# Antibody Fv variants against a putative KH-domain RNA-binding protein

The target is a putative RNA-binding protein containing a KH domain, possibly a ribosomal protein, from Pseudomonadota.

Target sequence: MDTSLKQSLKAKAHHLKPVVLMGAKGLTLPVIEETNVALLAHELIKVKINGIEKSERQIIAIELCKQLHAELIQLIGNTAIIYRENVTD

Starting design: VH: QVQLVQSGAEVKKPGSSVKVSCKASGYTLSKYGHSWVRQAPGQGLEYLGYIFLQAGLINYNDKFKGRVTITADKSTSTAYMELSSLRSEDTAVYYCARLGVVNTRHDKAVWGQGTMVTVSS VL: DVVMTQSPLSLPVTLGQPASISCRSSQSLVNSSGDSLLYWFQQRPGQSPRRLIYKASNRDSGVPDRFSGSGSGTDFTLKISRVEAEDVGVYYCMQYVEDFYTFGQGTKLEIK

Every structure and outcome here is predicted by a model, and no binding was measured. Numbering is sequential along each chain; binder residues are marked VH or VL, and unmarked residues are the target's.

## Trial 1: VH Y32G

VH Y32, in CDR-H1, rests against target L40, and glycine removes its whole side chain. Following VH Y32G, the complex shows severely impaired predicted binding. The model can no longer place the binder with confidence, perhaps because the ring is gone or because glycine loosens the loop. The starting design remains the running best.

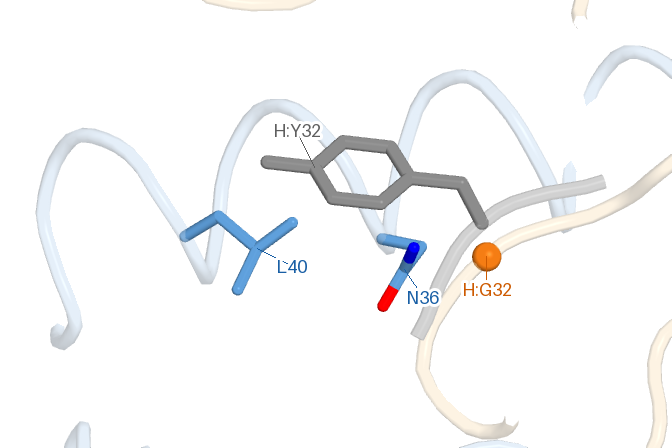
VH Y32G with target N36 and L40, showing the old side chain in gray, the new residue in orange and the target's residues in blue. Each close-up shows one of several predicted models, with close polar atoms joined by dashes; a bond that most other predictions lack is treated as absent in the text.

## Trial 2: VH Y50K/VL S32A

VH Y50, in CDR-H2, lies against L29 and hydrogen-bonds to E33, while VL S32, in CDR-L1, hydrogen-bonds to the G23 backbone. The interaction made by the VH Y50K/VL S32A variant gains predicted strength over the running best. VH K50 forms a salt bridge with E33, and VL A32 only grazes L21, M22 and G23. The new charge pair is a plausible cause, although the two effects cannot be separated. Both mutations are carried forward.

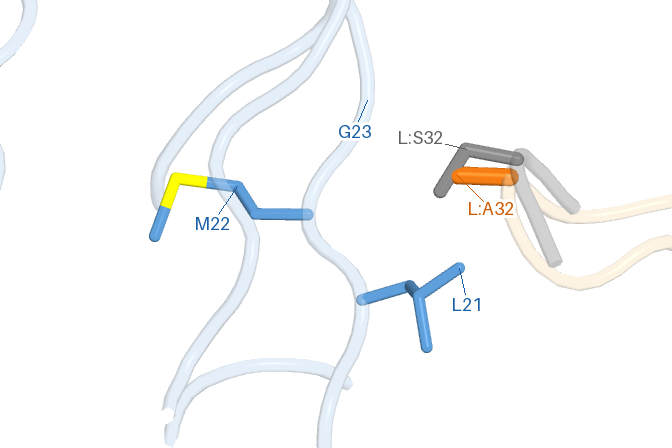
VL S32A beside target L21, M22 and G23.

## Trial 3: VH T28V

In the running best, VH T28 of CDR-H1 just brushes D89. Per the model, VH T28V probably leaves recognition of the target intact. Valine makes equally slight contact, which suggests that the hydroxyl contributes little here. Elsewhere, VH Q54 settles against H69 and VH A55 against Q67, without evident benefit. Threonine stays.

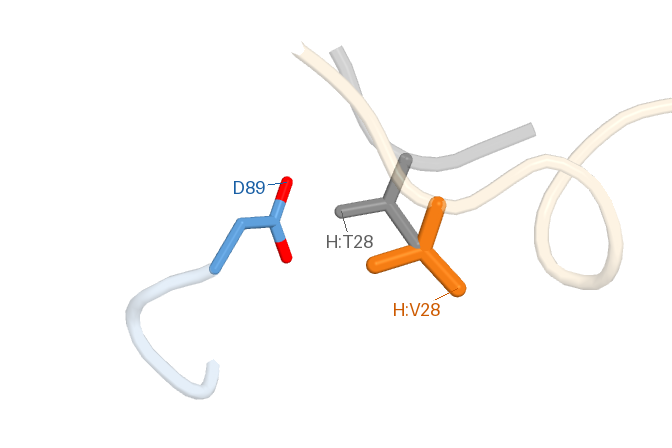
VH T28V near target D89.

## Trial 4: VL S33N

VL S33, in CDR-L1, scarcely reaches L21. VL S33N likely makes the binder neither tighter nor looser than the running best. The longer asparagine lies against L21 and hydrogen-bonds to its backbone, but that bond may only repay the cost of stripping water from the amide. The mutation is not kept.

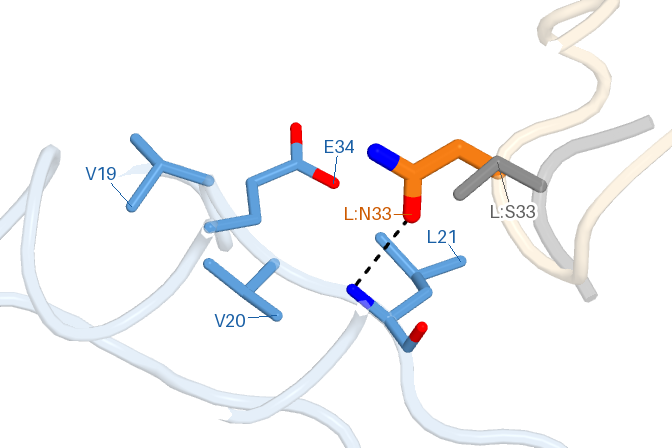
VL S33N with target V19, V20, L21 and E34.

## Trial 5: VL Y96V

VL Y96, in CDR-L3, stacks against P30 and E33 and hydrogen-bonds to the glutamate. Carrying VL Y96V, the binder is predicted to be greatly impaired in binding relative to the running best. No reliable arrangement of the complex emerges. Valine is presumably too short to cover the same surface, and its side chain cannot hydrogen-bond. Tyrosine is retained.

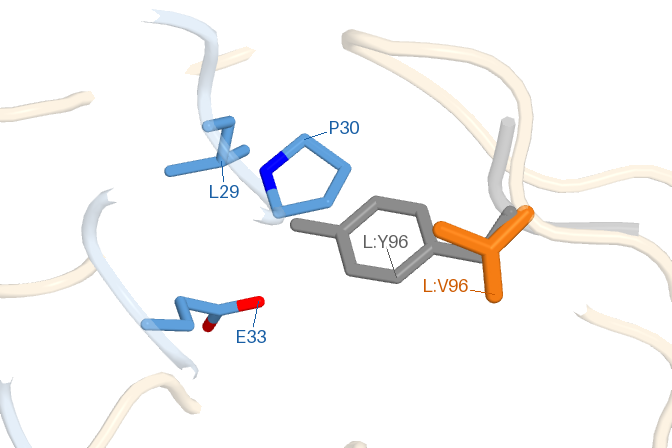
VL Y96V with target L29, P30 and E33.

## Trial 6: VH A55V/VL Y96F

VH A55, in CDR-H2, lightly touches Q67, while VL Y96 contacts P30 and hydrogen-bonds to E33. Against the target, VH A55V/VL Y96F is expected to make for a worse binder. VL F96 covers L29, P30 and E33 without the hydrogen bond, and VH V55 reaches Q67 and L68. Meanwhile, VH F52 loses L68, VH L57 loses I32 and VH N59 loses L29. The missing hydroxyl, a CDR-H2 displaced by valine, or both could be responsible. Neither mutation is kept.

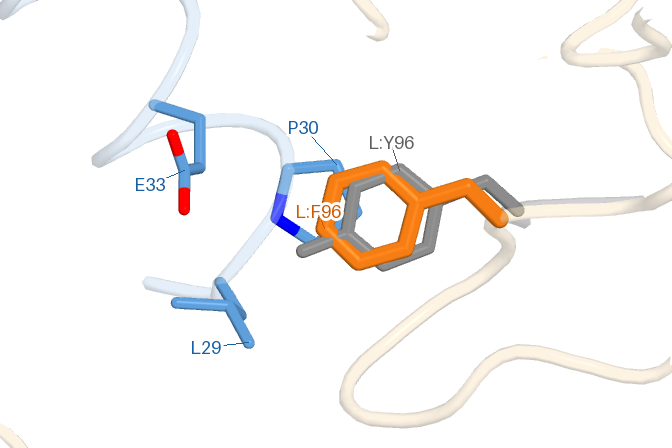
VL Y96F against target L29, P30 and E33.

## Trial 7: VH L57I

VH L57, in CDR-H2, sits on the hydrophobic helix residues L29 and I32. Following VH L57I, the modelled complex shows improved binding. Isoleucine keeps both partners, while VH Q54 gains contact with H69 and VH A55 with Q67. Its branching may fit the patch better, but the contacts alone do not explain the gain, since the same additions accompany VH T28V without benefit. This variant becomes the running best.

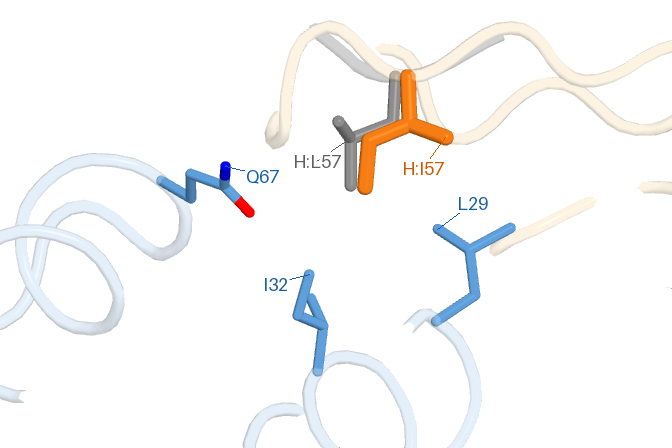
VH L57I with target L29, I32 and Q67.

## Trial 8: VH F52N/VL L37G

VH F52, in CDR-H2, nestles among I32, N36 and L68, whereas VL L37, in CDR-L1, only skims P30. The interaction made by the VH F52N/VL L37G variant loses predicted strength against the running best. VH N52 hardly meets E33 and N36, and VL G37 makes no consistent contact.

The neighbors rearrange too: VH Q54 trades packing against H69 for N36 and R84, VH K31 gains L40, VH A55 leaves Q67 and VH I57 leaves I32. Taking a ring out of a largely hydrophobic site probably hurts, though the glycine may share the blame. Both mutations are dropped.

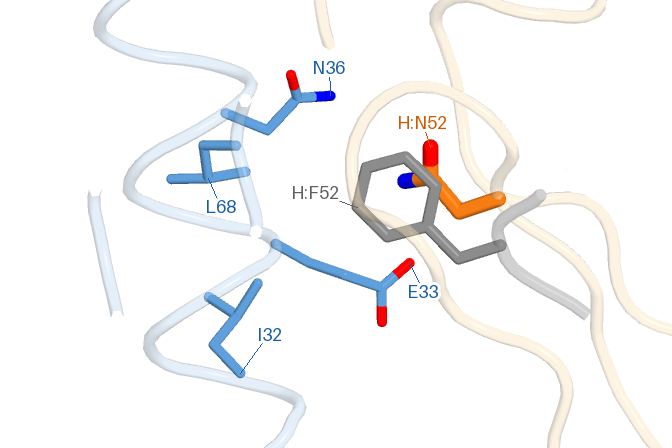
VH F52N among target I32, E33, N36 and L68.

## Trial 9: VH D107I/VL A32K

VH D107, in CDR-H3, leans on V37, and VL A32 now rests against L21. Per the model, VH D107I/VL A32K probably impairs recognition of the target severely. VH I107 still meets V37, while VL K32 contacts G23 instead of L21. VH V102 gains E33, but VH F52 loses I32 and VH A55 loses Q67. Removing an acid and adding a bulky base may upset both charge balance and fit, with neither mutation isolated as the cause. The running best stands.

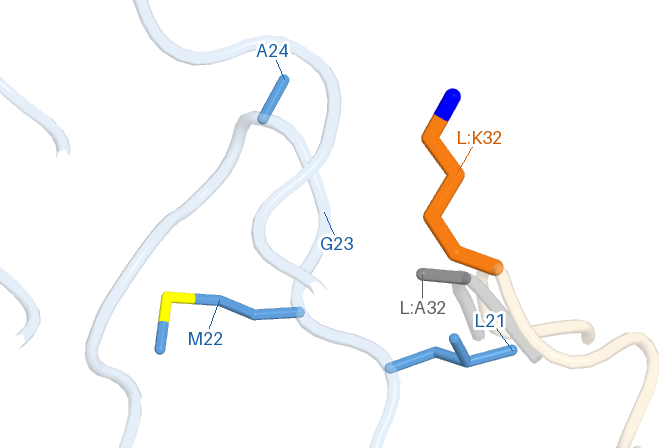
VL A32K beside target L21, M22, G23 and A24.

## Trial 10: VH H106Y

VH H106, in CDR-H3, lies over A41. VH H106Y likely leaves the binder about as tight as the running best. Tyrosine keeps A41 and extends to H42, while VH F52 slips off I32 and VH A55 off Q67. Either ring seems acceptable, and the gains and losses may cancel. Histidine stays.

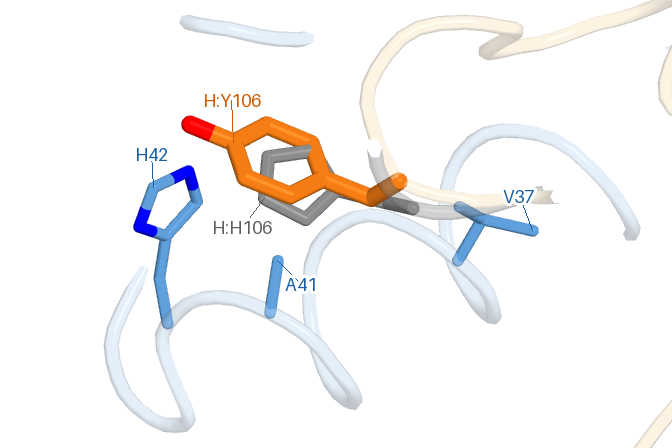
VH H106Y with target V37, A41 and H42.

## Trial 11: VH A55L/VH V102T

VH A55 sits against Q67, and VH V102, in CDR-H3, makes only glancing contact with E34 and V37. Carrying VH A55L/VH V102T, the binder is impaired in predicted binding relative to the running best.

VH L55 contacts N36 and L68 and makes a backbone hydrogen bond to Q67, VH T102 meets V37, and VL A32 picks up M22. However, VH K31 loses its backbone hydrogen bond to N36, VH Y32 loses L40 and VH F52 loses I32. As in trial 6, bulk at VH 55 may dislodge its neighbors, but again a second mutation clouds the reading. Neither is kept.

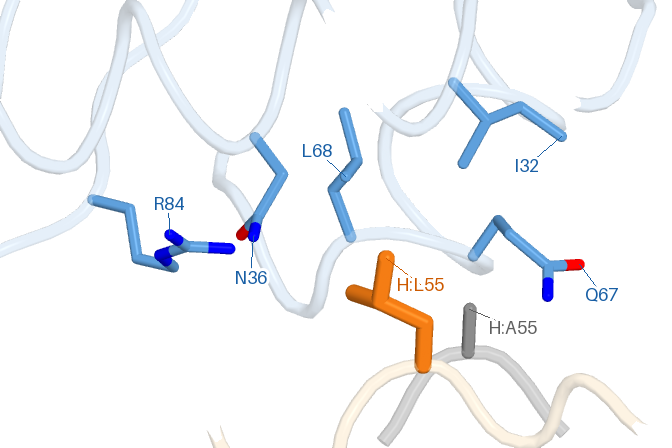
VH A55L among target I32, N36, Q67, L68 and R84.

## Trial 12: VL D99T

VL D99, in CDR-L3, lies against L29 and hydrogen-bonds to its backbone. Against the target, VL D99T is predicted to make for a worse binder. Threonine loses the bond and keeps only marginal contact. L29 lies at the start of a helix, where exposed backbone amides generally favor a carboxylate, which may explain the preference. Aspartate is retained.

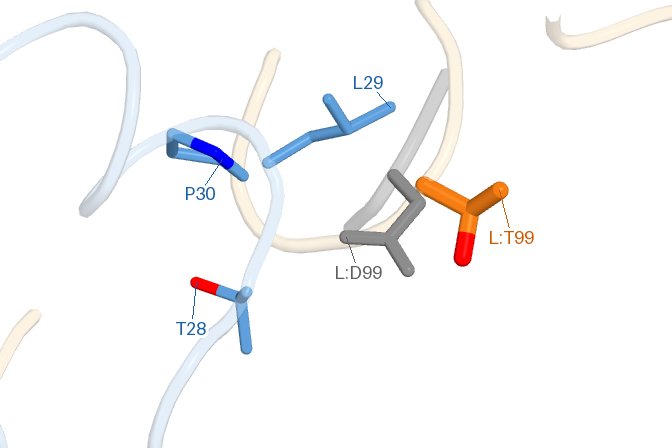
VL D99T near target T28, L29 and P30.

## Trial 13: VL Y96K

In the running best, VL Y96 spans L29, P30 and E33 and hydrogen-bonds to E33. Following VL Y96K, the complex shows sharply impaired computed binding. Lysine only grazes P30 and E33 and forms no salt bridge, although VL Y101 gains a hydrogen bond to E33. A flexible, charged chain apparently cannot replace the ring, even beside a glutamate. The mutation is discarded.

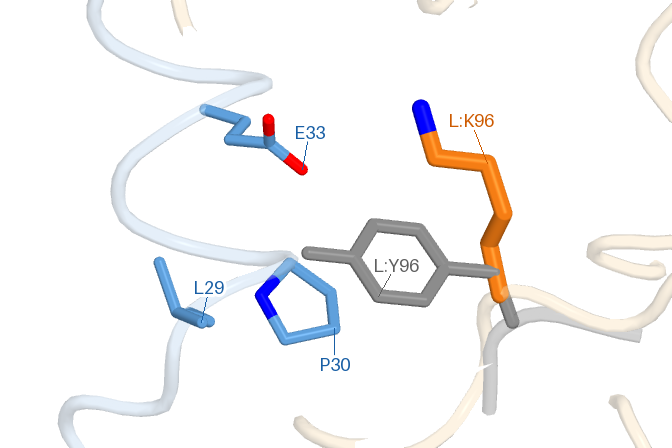
VL Y96K with target L29, P30 and E33.

## Trial 14: VL Y96V

Valine again replaces the tyrosine that covers L29, P30 and E33, this time with VH I57 present. The interaction made by the VL Y96V variant loses a great deal of predicted strength against the running best. Once more the model finds no dependable placement, suggesting that the change in CDR-H2 cannot compensate for the missing ring. Tyrosine stays.

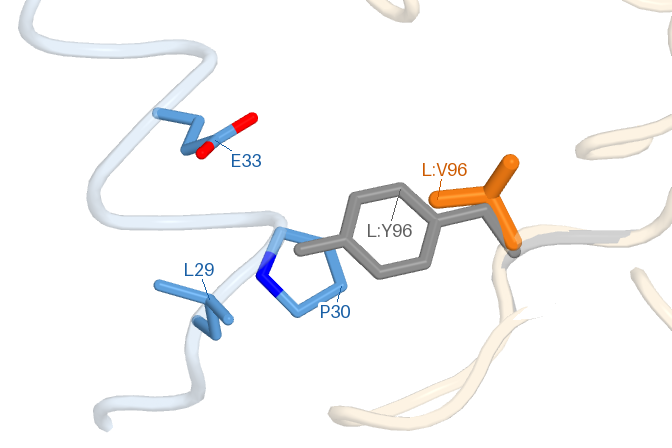
VL Y96V beside target L29, P30 and E33.

## Trial 15: VH D107W

VH D107, which rests on V37, is exchanged for the much larger tryptophan. Per the model, VH D107W probably impairs recognition of the target. The indole still contacts V37, and VH V101 gains E34, so the contacts do not account for the loss. Both tryptophan and the earlier isoleucine remove a charge that may support the loop or the interface electrostatics. The running best is unchanged.

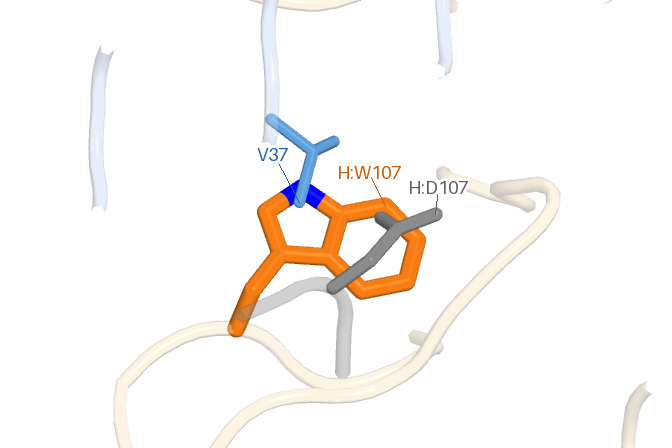
VH D107W against target V37.

## Trial 16: VH Q54L

VH Q54, in CDR-H2, lies against H69 and makes a backbone hydrogen bond to it. VH Q54L likely makes the binder tighter than the running best. Leucine preserves both interactions and adds contact with L68, although VH A55 lets go of Q67. A nonpolar side chain plausibly suits L68 better than an amide, extending the hydrophobic contact made by VH F52. The mutation is carried forward.

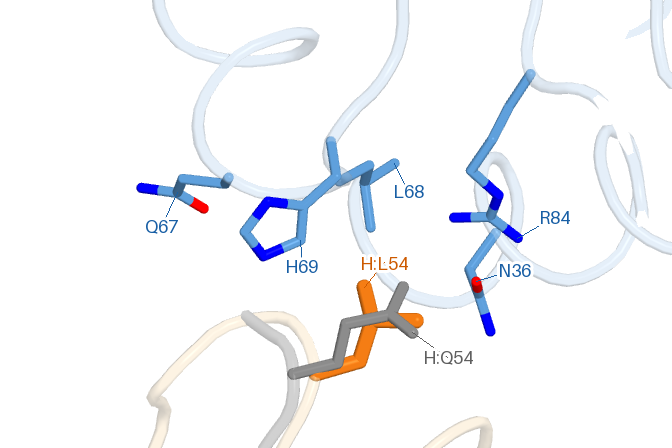
VH Q54L with target N36, Q67, L68, H69 and R84.

## The design with VH Y50K/VH Q54L/VH L57I/VL S32A

This is the best design overall. It is predicted to bind far better than the start, and its interface is modelled with confidence.

Final design: VH: QVQLVQSGAEVKKPGSSVKVSCKASGYTLSKYGHSWVRQAPGQGLEYLGKIFLLAGIINYNDKFKGRVTITADKSTSTAYMELSSLRSEDTAVYYCARLGVVNTRHDKAVWGQGTMVTVSS VL: DVVMTQSPLSLPVTLGQPASISCRSSQSLVNASGDSLLYWFQQRPGQSPRRLIYKASNRDSGVPDRFSGSGSGTDFTLKISRVEAEDVGVYYCMQYVEDFYTFGQGTKLEIK

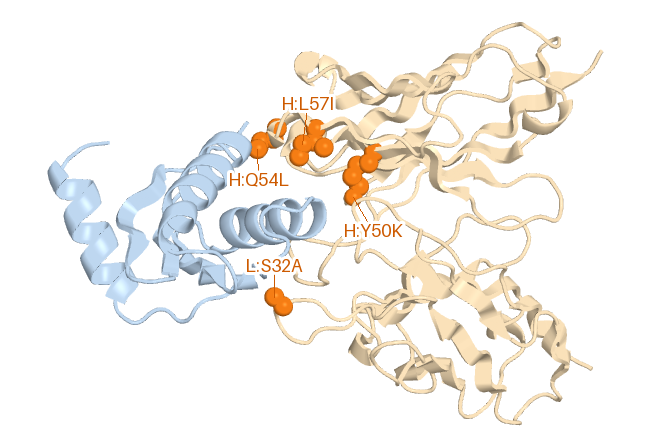
The whole final complex, with the target pale blue, the binder pale orange and side chains that differ from the start as orange spheres.

## What this target wants from a binder

The predictions favor a binder that covers the helical surface from L29 to A41 while pairing its polar groups. Tyrosine is strongly preferred at VL 96, where it covers L29 and P30 and hydrogen-bonds to E33. VH Y32 covers L40, and VL D99 engages the L29 backbone. In the best model, VH K50 and VL K55 form salt bridges with E33 and E34, while VH K31 pairs with D89 and VL E98 with K25, though no trial isolates these pairs.

On the patch formed by L29, I32 and L68, the predictions favor well-fitted hydrophobic side chains: isoleucine at VH 57 and leucine at VH 54, alongside VH F52. There is some latitude at VH 28, VH 106 and VL 33, where the substitutions tried change little.

The predictions disfavor glycine at VH 32, valine or lysine at VL 96, threonine at VL 99 and tryptophan in place of VH D107. Paired mutations also caution, less firmly, against enlarging VH A55, removing the VH F52 ring or placing lysine at VL 32. An added contact does not by itself improve predicted binding, especially when neighboring residues lose theirs.